Designing a minibinder for the mercuric resistance operon regulatory protein

The target was the bacterial mercuric resistance operon regulatory protein: MSDRPLTINGTAKKAGVGIETIRYYQRIGLIDQPEKPLSGYRVYSEDTISRLRFIQRAKELGFSLAEISRLLALGDGSCRETKELAAQKLEIIKSKLQDLQSMASTLEKLIKSCESNQDHQGCPIITAIAQR

The starting binder, our first baseline, was: GQEEETEEILASVRRLLEEELPDELSDDEIAAIMAYVESQAAGMVGYEHEDYLTNDIFDVADAAIDAVLAAQ

Computed backbone of the complex, before any changes:
């Protein structure tokens, strides 16, 4: 079944982002805004959906929107600068992975111990989350 | 109905102002922009497609944002 042309609402749904996110990215130049036709609405491309998904994944990895803008330029010959930025972010990601693995290990121990006498605090799980 | 669509779009405009632009706009500026956008949206009747309504409301919001930022 053929649907409407790919509109801002359709793009948002397919990319899994809010319309406000798309308009913001257009405002700051991170993605292109299609021309508004004399009649009708702006038509978006599948490349825009792919770009939005890339931006969202890079944000999850801890990249700023400025850094993401640099990453999106990868295909233009800026590889050296991109490698340096990616290497810096890789180290941050490794540190976060280590933190998450430590938290998971702590929670496993606390869950296992909850069936017995907990040591000296009301809720060991709450204490571990607070990291005091 | 179009009233529900308008409310959803206005909620998205508020998220743009509060979540994507929080360091550029004061609370008073956000309130002024929302009041203006809501006022303009009230005159937007007879839209056949949600996408036209979305585009027009956000175009108004973007213009209001630009005007406020230029006045700072």
């Amino acid at each position: 079944m053929s649907d409407r042309p790919l509109t801002i609402n359709g793009t948002a749904k397919k990319a899994g982002v809010g319309i406000e996110t798309i308009r913001y990215y257009q405002r700051i130049g991170l993605i292109d805004q299609p021309e508004k036709p004399l009649s009708g609405y702006r038509v978006y491309s599948e490349d825009t959906i792919s770009r939005l998904r890339f931006i969202q994944r890079a944000k999850e990895l801890g990249f700023s929107l400025a850094e993401i803008s640099r990453l999106l330029a990868l295909g233009d010959g800026s590889c050296r600068e991109t490698k340096e930025l990616a290497a810096q972010k890789l180290e941050i990601i490794k540190s976060k992975l280590q933190d998450l693995q430590s938290m998971a290990s702590t929670l496993e121990k606390l869950i296992k111990s909850c069936e017995s006498n907990q040591d000296h605090q009301g809720c060991p799980i709450i204490t571990a989350i607070a990291q005091r | 109905g179009q009233e529900e669509e308008t409310e959803e779009i206005l909620a998205s405009v508020r998220r743009l102002l509060e979540e994507e632009l929080p360091d550029e706009l004061s609370d008073d500026e956000i309130a002024a922009i929302m009041a203006y956008v809501e006022s303009q949206a009230a005159g937007m009747v007879g839209y056949e497609h949600e996408d036209y309504l979305t585009n027009d409301i956000f175009d108004v919001a973007d213009a209001a944002i630009d005007a406020v930022l230029a006045a700072q």

All structures, and every rise or fall in binding, were computed rather than measured.

1. The first mutant combined Leu16→Lys and Glu20→Ile in the binder's first helix, where both original residues lay against target Tyr24. It was a far poorer predicted binder. No reliable placement on the target emerged. Disturbing the contacts with Tyr24 may have been responsible, but neither mutation could be blamed alone.

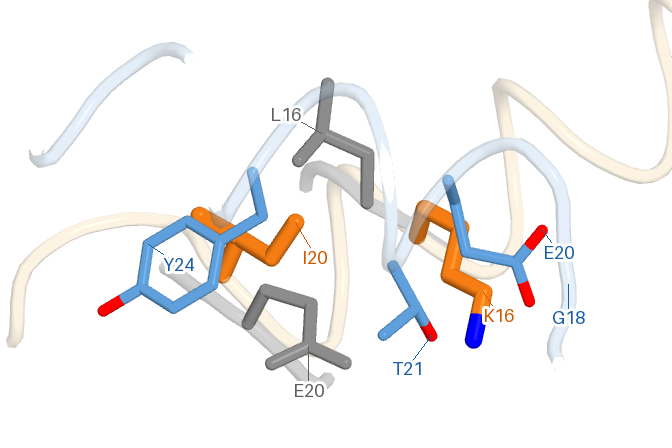
Leu16→Lys and Glu20→Ile, overlaid on the earlier pose near target Glu20 and Tyr24, with old side chains gray, new ones orange and target residues blue. Here and below, any dashes link polar atoms that lie close in one sampled model; some don't hold up in repeat predictions, and the text doesn't count them.

2. Leu16→Phe changed only the leucine touching target Tyr24. The result was a much poorer predicted binder, with an uncertain position on the target. Phenylalanine is also hydrophobic, so this site probably depended on leucine's size or shape.

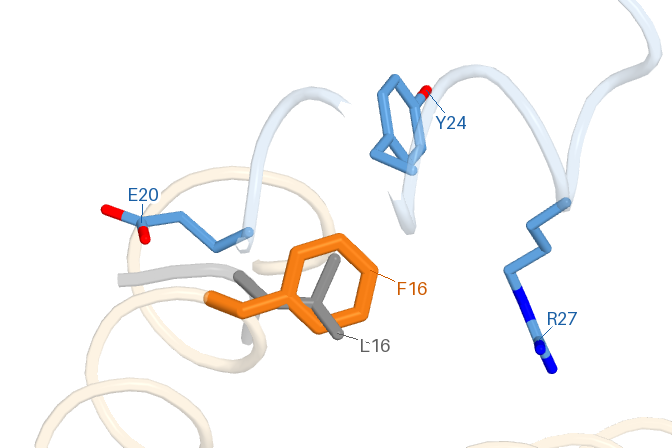
Leu16→Phe beside target Glu20, Tyr24 and Arg27.

3. In the binder's third helix, Phe58→Ile replaced a ring resting on target Ile19, Glu20 and Arg23. This mutant was a far poorer predicted binder and could not be placed with confidence. Perhaps the shorter, branched isoleucine could not span that patch.

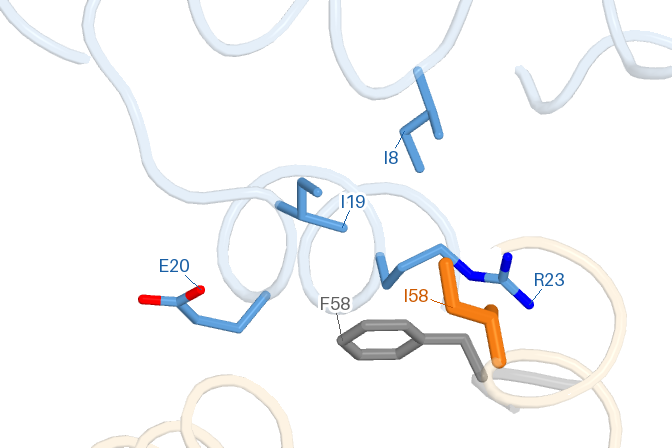
Phe58→Ile, overlaid on the earlier pose near target Ile19, Glu20 and Arg23.

4. Further along that helix, Ile65→Glu altered a residue lying against target Arg27. It gave a much poorer predicted binder, with no dependable bound structure. Although glutamate can pair with arginine, nonpolar contact with the arginine's side chain may have mattered more here.

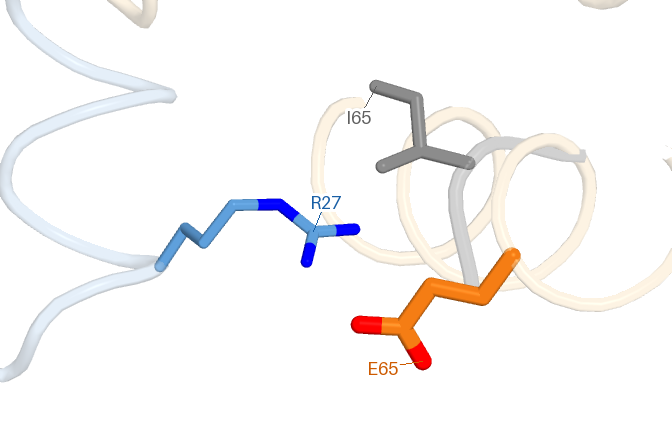
Ile65→Glu, overlaid on the earlier pose near target Arg27.

5. His49→Asp changed a binder loop residue that had no consistent contact with the target. The mutant was a better predicted binder and became the baseline. Asp49 just grazed target Arg4 and Tyr41, while binder Leu21 gained contact with target Arg27. A negative charge near Arg4 plausibly helped, although no salt bridge appeared.

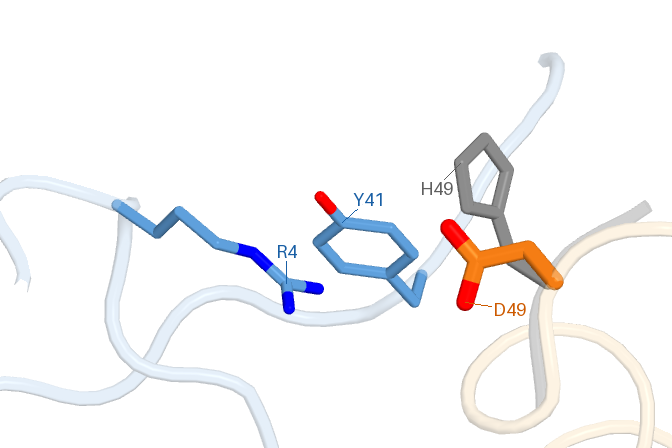
His49→Asp beside target Arg4 and Tyr41.

6. Next came Glu20→Leu with Val45→Thr. Binder Glu20 had leaned on target Tyr24, while Val45, in a loop, had no regular partner. Together they made a better predicted binder, and both were carried forward. Leu20 touched target Glu20 and Tyr24, Thr45 remained unengaged, and binder Ser12 gained a hydrogen bond to target Glu20. Removing an acid near the target's glutamate may have eased repulsion, but neither mutation was tested alone.

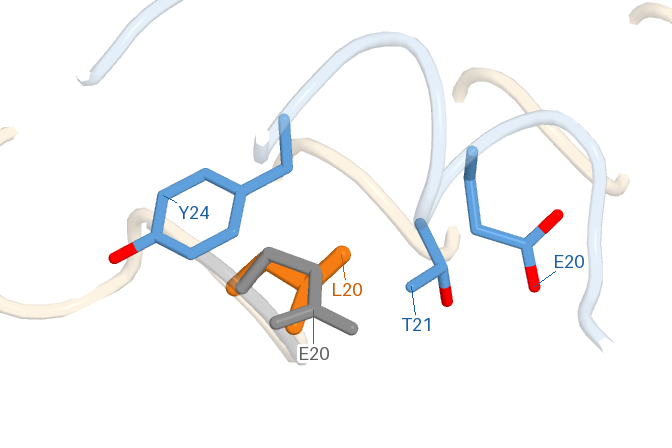
Binder Glu20→Leu beside target Glu20, Thr21 and Tyr24.

7. Asn55→Asp, in the third helix, replaced an amide hydrogen-bonded to target Arg42. A better predicted binder resulted, and it became the baseline. Asp55 nestled against target Tyr41 and Arg42 and hydrogen-bonded to the Arg42 backbone. Binder Tyr52 also reached target Ser39, although the Ser12 bond and a salt bridge from binder Asp59 to target Lys36 disappeared. The added charge probably suited this basic loop.

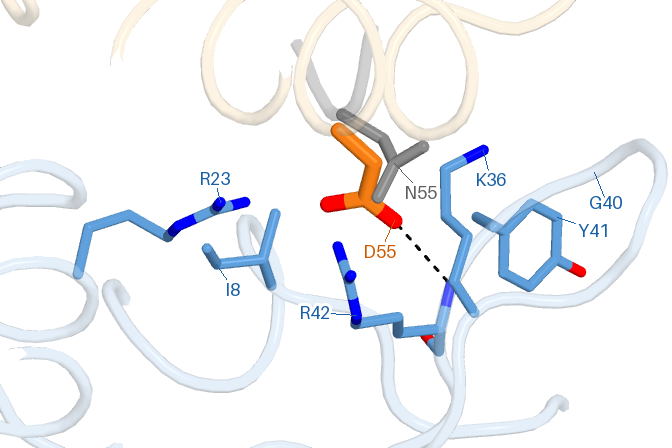
Asn55→Asp among target Lys36, Tyr41 and Arg42.

8. Asp49→Glu lengthened the binder's loop acid, which by now rested on target Tyr41. This was a comparable predicted binder, so the baseline stayed. Glutamate kept the contact and the charge, suggesting that exact length mattered little.

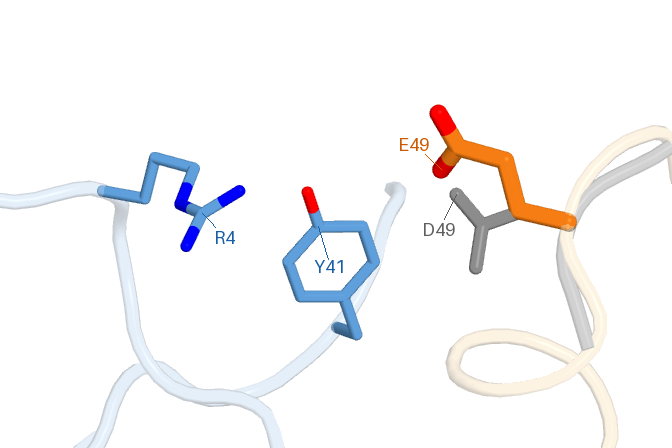
Asp49→Glu beside target Arg4 and Tyr41.

9. Asp51→His and Asp59→Arg changed two third-helix acids. Asp51 had hydrogen-bonded to target Thr7 and Asn9 and touched Tyr41, while Asp59 had formed salt bridges with target Arg23 and Arg42. The pair produced a far poorer predicted binder. His51 kept its neighbors but lost the hydrogen bonds, and Arg59 lost the bridges and sat near target Lys36, another positive charge. Either mutation could have caused the decline.

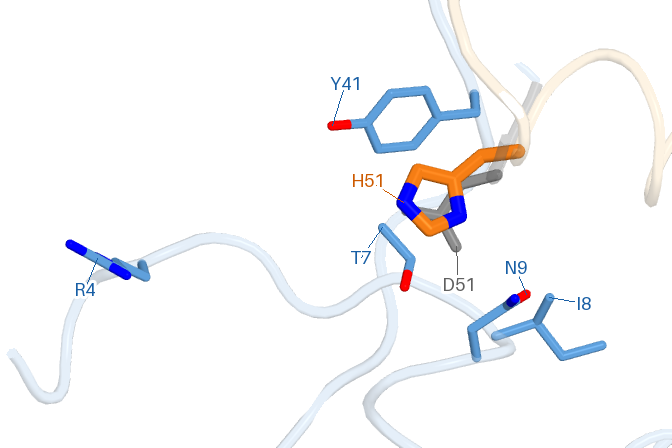
Asp51→His beside target Thr7, Asn9 and Tyr41.

10. Asp51→Glu extended the acid bonded to target Thr7 and Asn9. As a predicted binder it was about level with the baseline, which was retained. Glu51 preserved those hydrogen bonds and the contact with target Tyr41, probably explaining the tolerance. Elsewhere, binder Asp59 regained target Lys36, and binder Thr54 lost target Ile8.

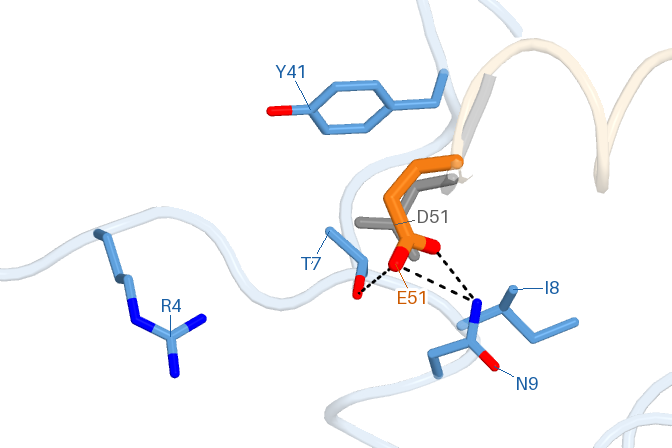
Asp51→Glu beside target Thr7, Asn9 and Tyr41.

11. Asp49→Gln came with Asp62→Glu. Asp49 had touched target Tyr41, and Asp62, in the third helix, had salt-bridged target Arg23 and Arg27. This mutant was a much poorer predicted binder. The binder shifted, Gln49 made no lasting contact, Glu62 held only Arg23, and binder Leu21 left target Tyr24 and Arg27. Lost charge at 49, extra length at 62, or both may have been responsible.

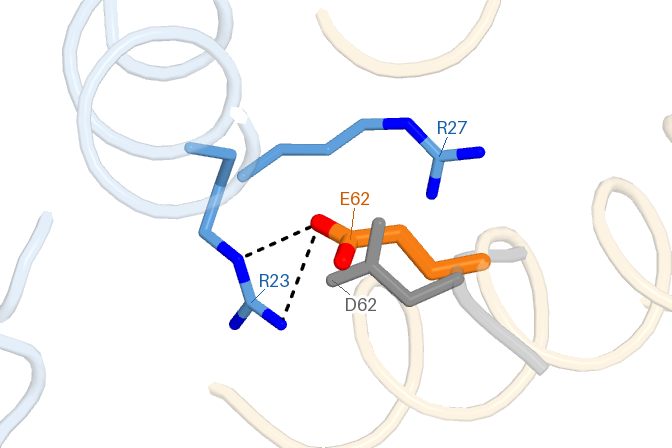
Asp62→Glu beside target Arg23 and Arg27.

12. Asp59→Gly removed the side chain bridging target Arg23 and Arg42. That alone gave a far poorer predicted binder. Glycine had no stable contact, and binder Tyr52 and Phe58 lost touch with target Ser39 and Glu20, respectively. The missing salt bridges were a likely cause, though glycine may also have loosened the helix.

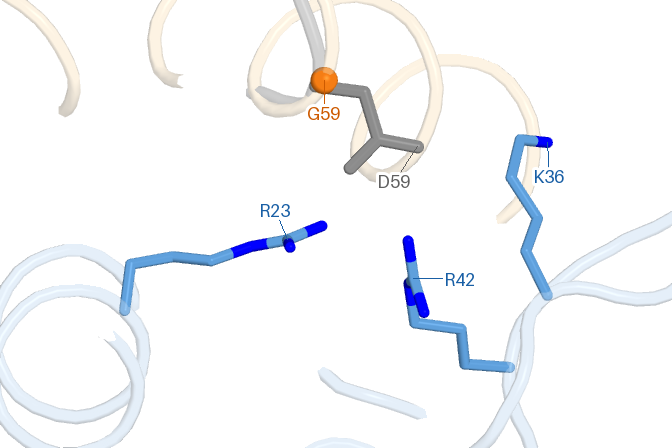
Asp59→Gly among target Arg23, Lys36 and Arg42.

13. Glu50→Thr and Asp51→Asn neutralized adjacent binder acids, the first brushing target Asn9 and the second hydrogen-bonded to Thr7 and Asn9. The mutant was a similar predicted binder and was not adopted. Thr50 still only brushed Asn9, while Asn51 kept the hydrogen bonds and also bonded to the Asn9 backbone. Hydrogen bonding thus seemed more important than charge at 51.

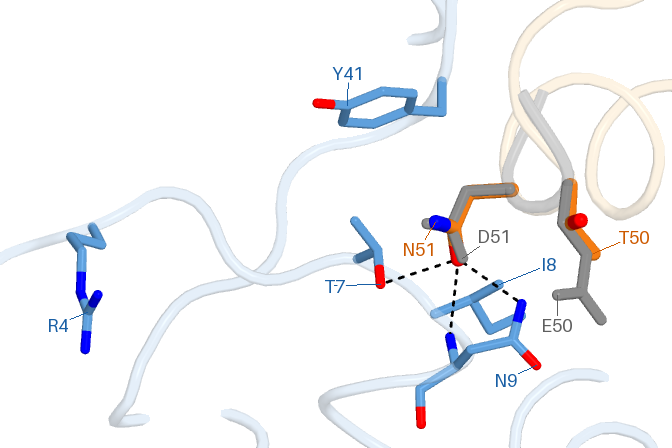
Glu50→Thr and Asp51→Asn beside target Thr7, Asn9 and Tyr41.

14. Asp49→Leu put a hydrophobic residue in place of the acid resting on target Tyr41. It was a much poorer predicted binder. Leu49 found no steady partner, and binder Asp51 lost target Thr7, although binder Asp55 gained salt bridges to target Lys36 and Arg42. Taken with the histidine, glutamate and glutamine results, this suggested that 49 favored a negative charge.

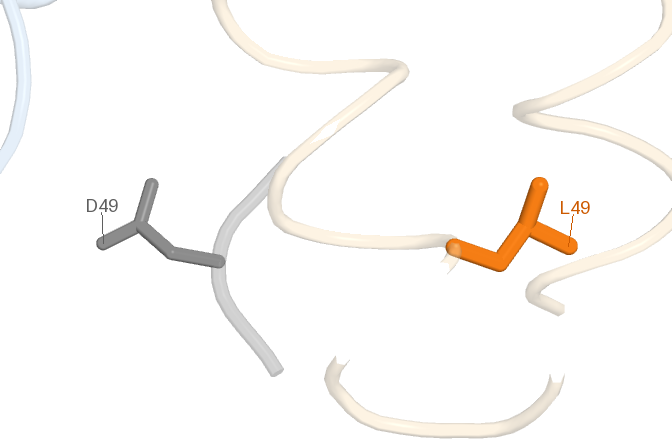
Asp49→Leu, with the old binder overlaid on the new pose.

15. In the first helix, Arg15→Leu replaced a residue that both lay against target Glu20 and formed a salt bridge with it. The outcome was a roughly equivalent predicted binder, leaving the baseline unchanged. Leu15 still touched that glutamate, so the salt bridge appeared dispensable.

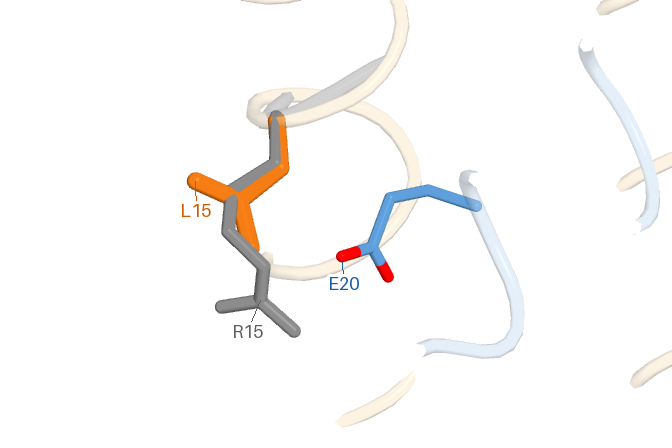
Arg15→Leu beside target Glu20.

16. Asp49→Glu was paired with Phe58→Met. The acid had touched target Tyr41, and the ring had covered target Ile19, Glu20 and Arg23. Neither a clearly better nor a clearly poorer predicted binder, this mutant was not kept. Glu49 retained Tyr41, and Met58 retained Ile19 and Arg23. Binder Ser12 picked up target Ile19 and Glu20, while binder Thr54 lost Ile19. Long, flexible methionine may have fitted where isoleucine had not.

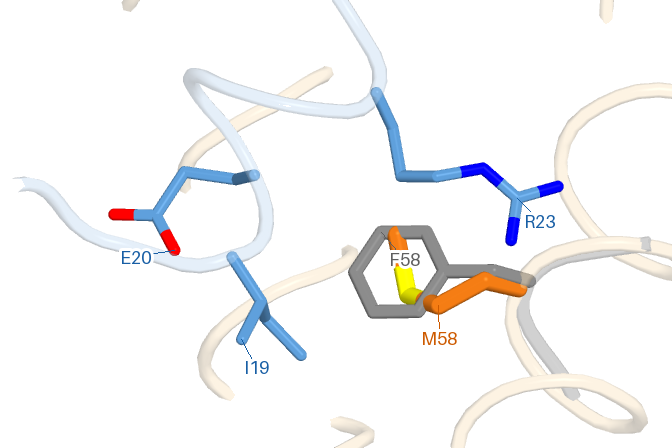
Phe58→Met beside target Ile19, Glu20 and Arg23.

The best design overall was mutant 7, carrying Glu20→Leu, Val45→Thr, His49→Asp and Asn55→Asp. It was a far better predicted binder than the start, with a confidently modelled interface.

Its sequence was: GQEEETEEILASVRRLLEELLPDELSDDEIAAIMAYVESQAAGMTGYEDEDYLTDDIFDVADAAIDAVLAAQ

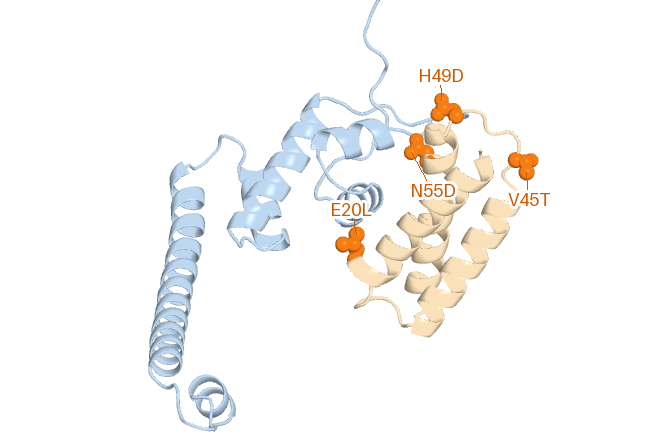
The final complex, with the target pale blue, the binder pale orange and side chains that differ from the start as orange spheres.

The predictions favored an acidic third helix facing the target's basic residues. Binder Asp55 met target Arg42, Asp59 bridged Arg23 and Arg42, and Asp62 bridged Arg23 and Arg27. Binder Asp56 and Asp66 added salt bridges but were never varied. The models also favored an acid at binder position 49, near target Tyr41, and a side chain at 51 able to hydrogen-bond to target Thr7 and Asn9.

Alongside these, they favored nonpolar contacts: binder Leu16, Leu20 and Leu21 around target Tyr24, phenylalanine or possibly methionine at 58 against target Ile19 and Arg23, and Ile65 against target Arg27. They argued against phenylalanine at binder position 16, isoleucine at 58, glutamate at 65, and removing the acid at 49 or 59. Lysine at 16, isoleucine at 20, histidine at 51 and glutamate at 62 also warranted caution, though each was tested only alongside another mutation.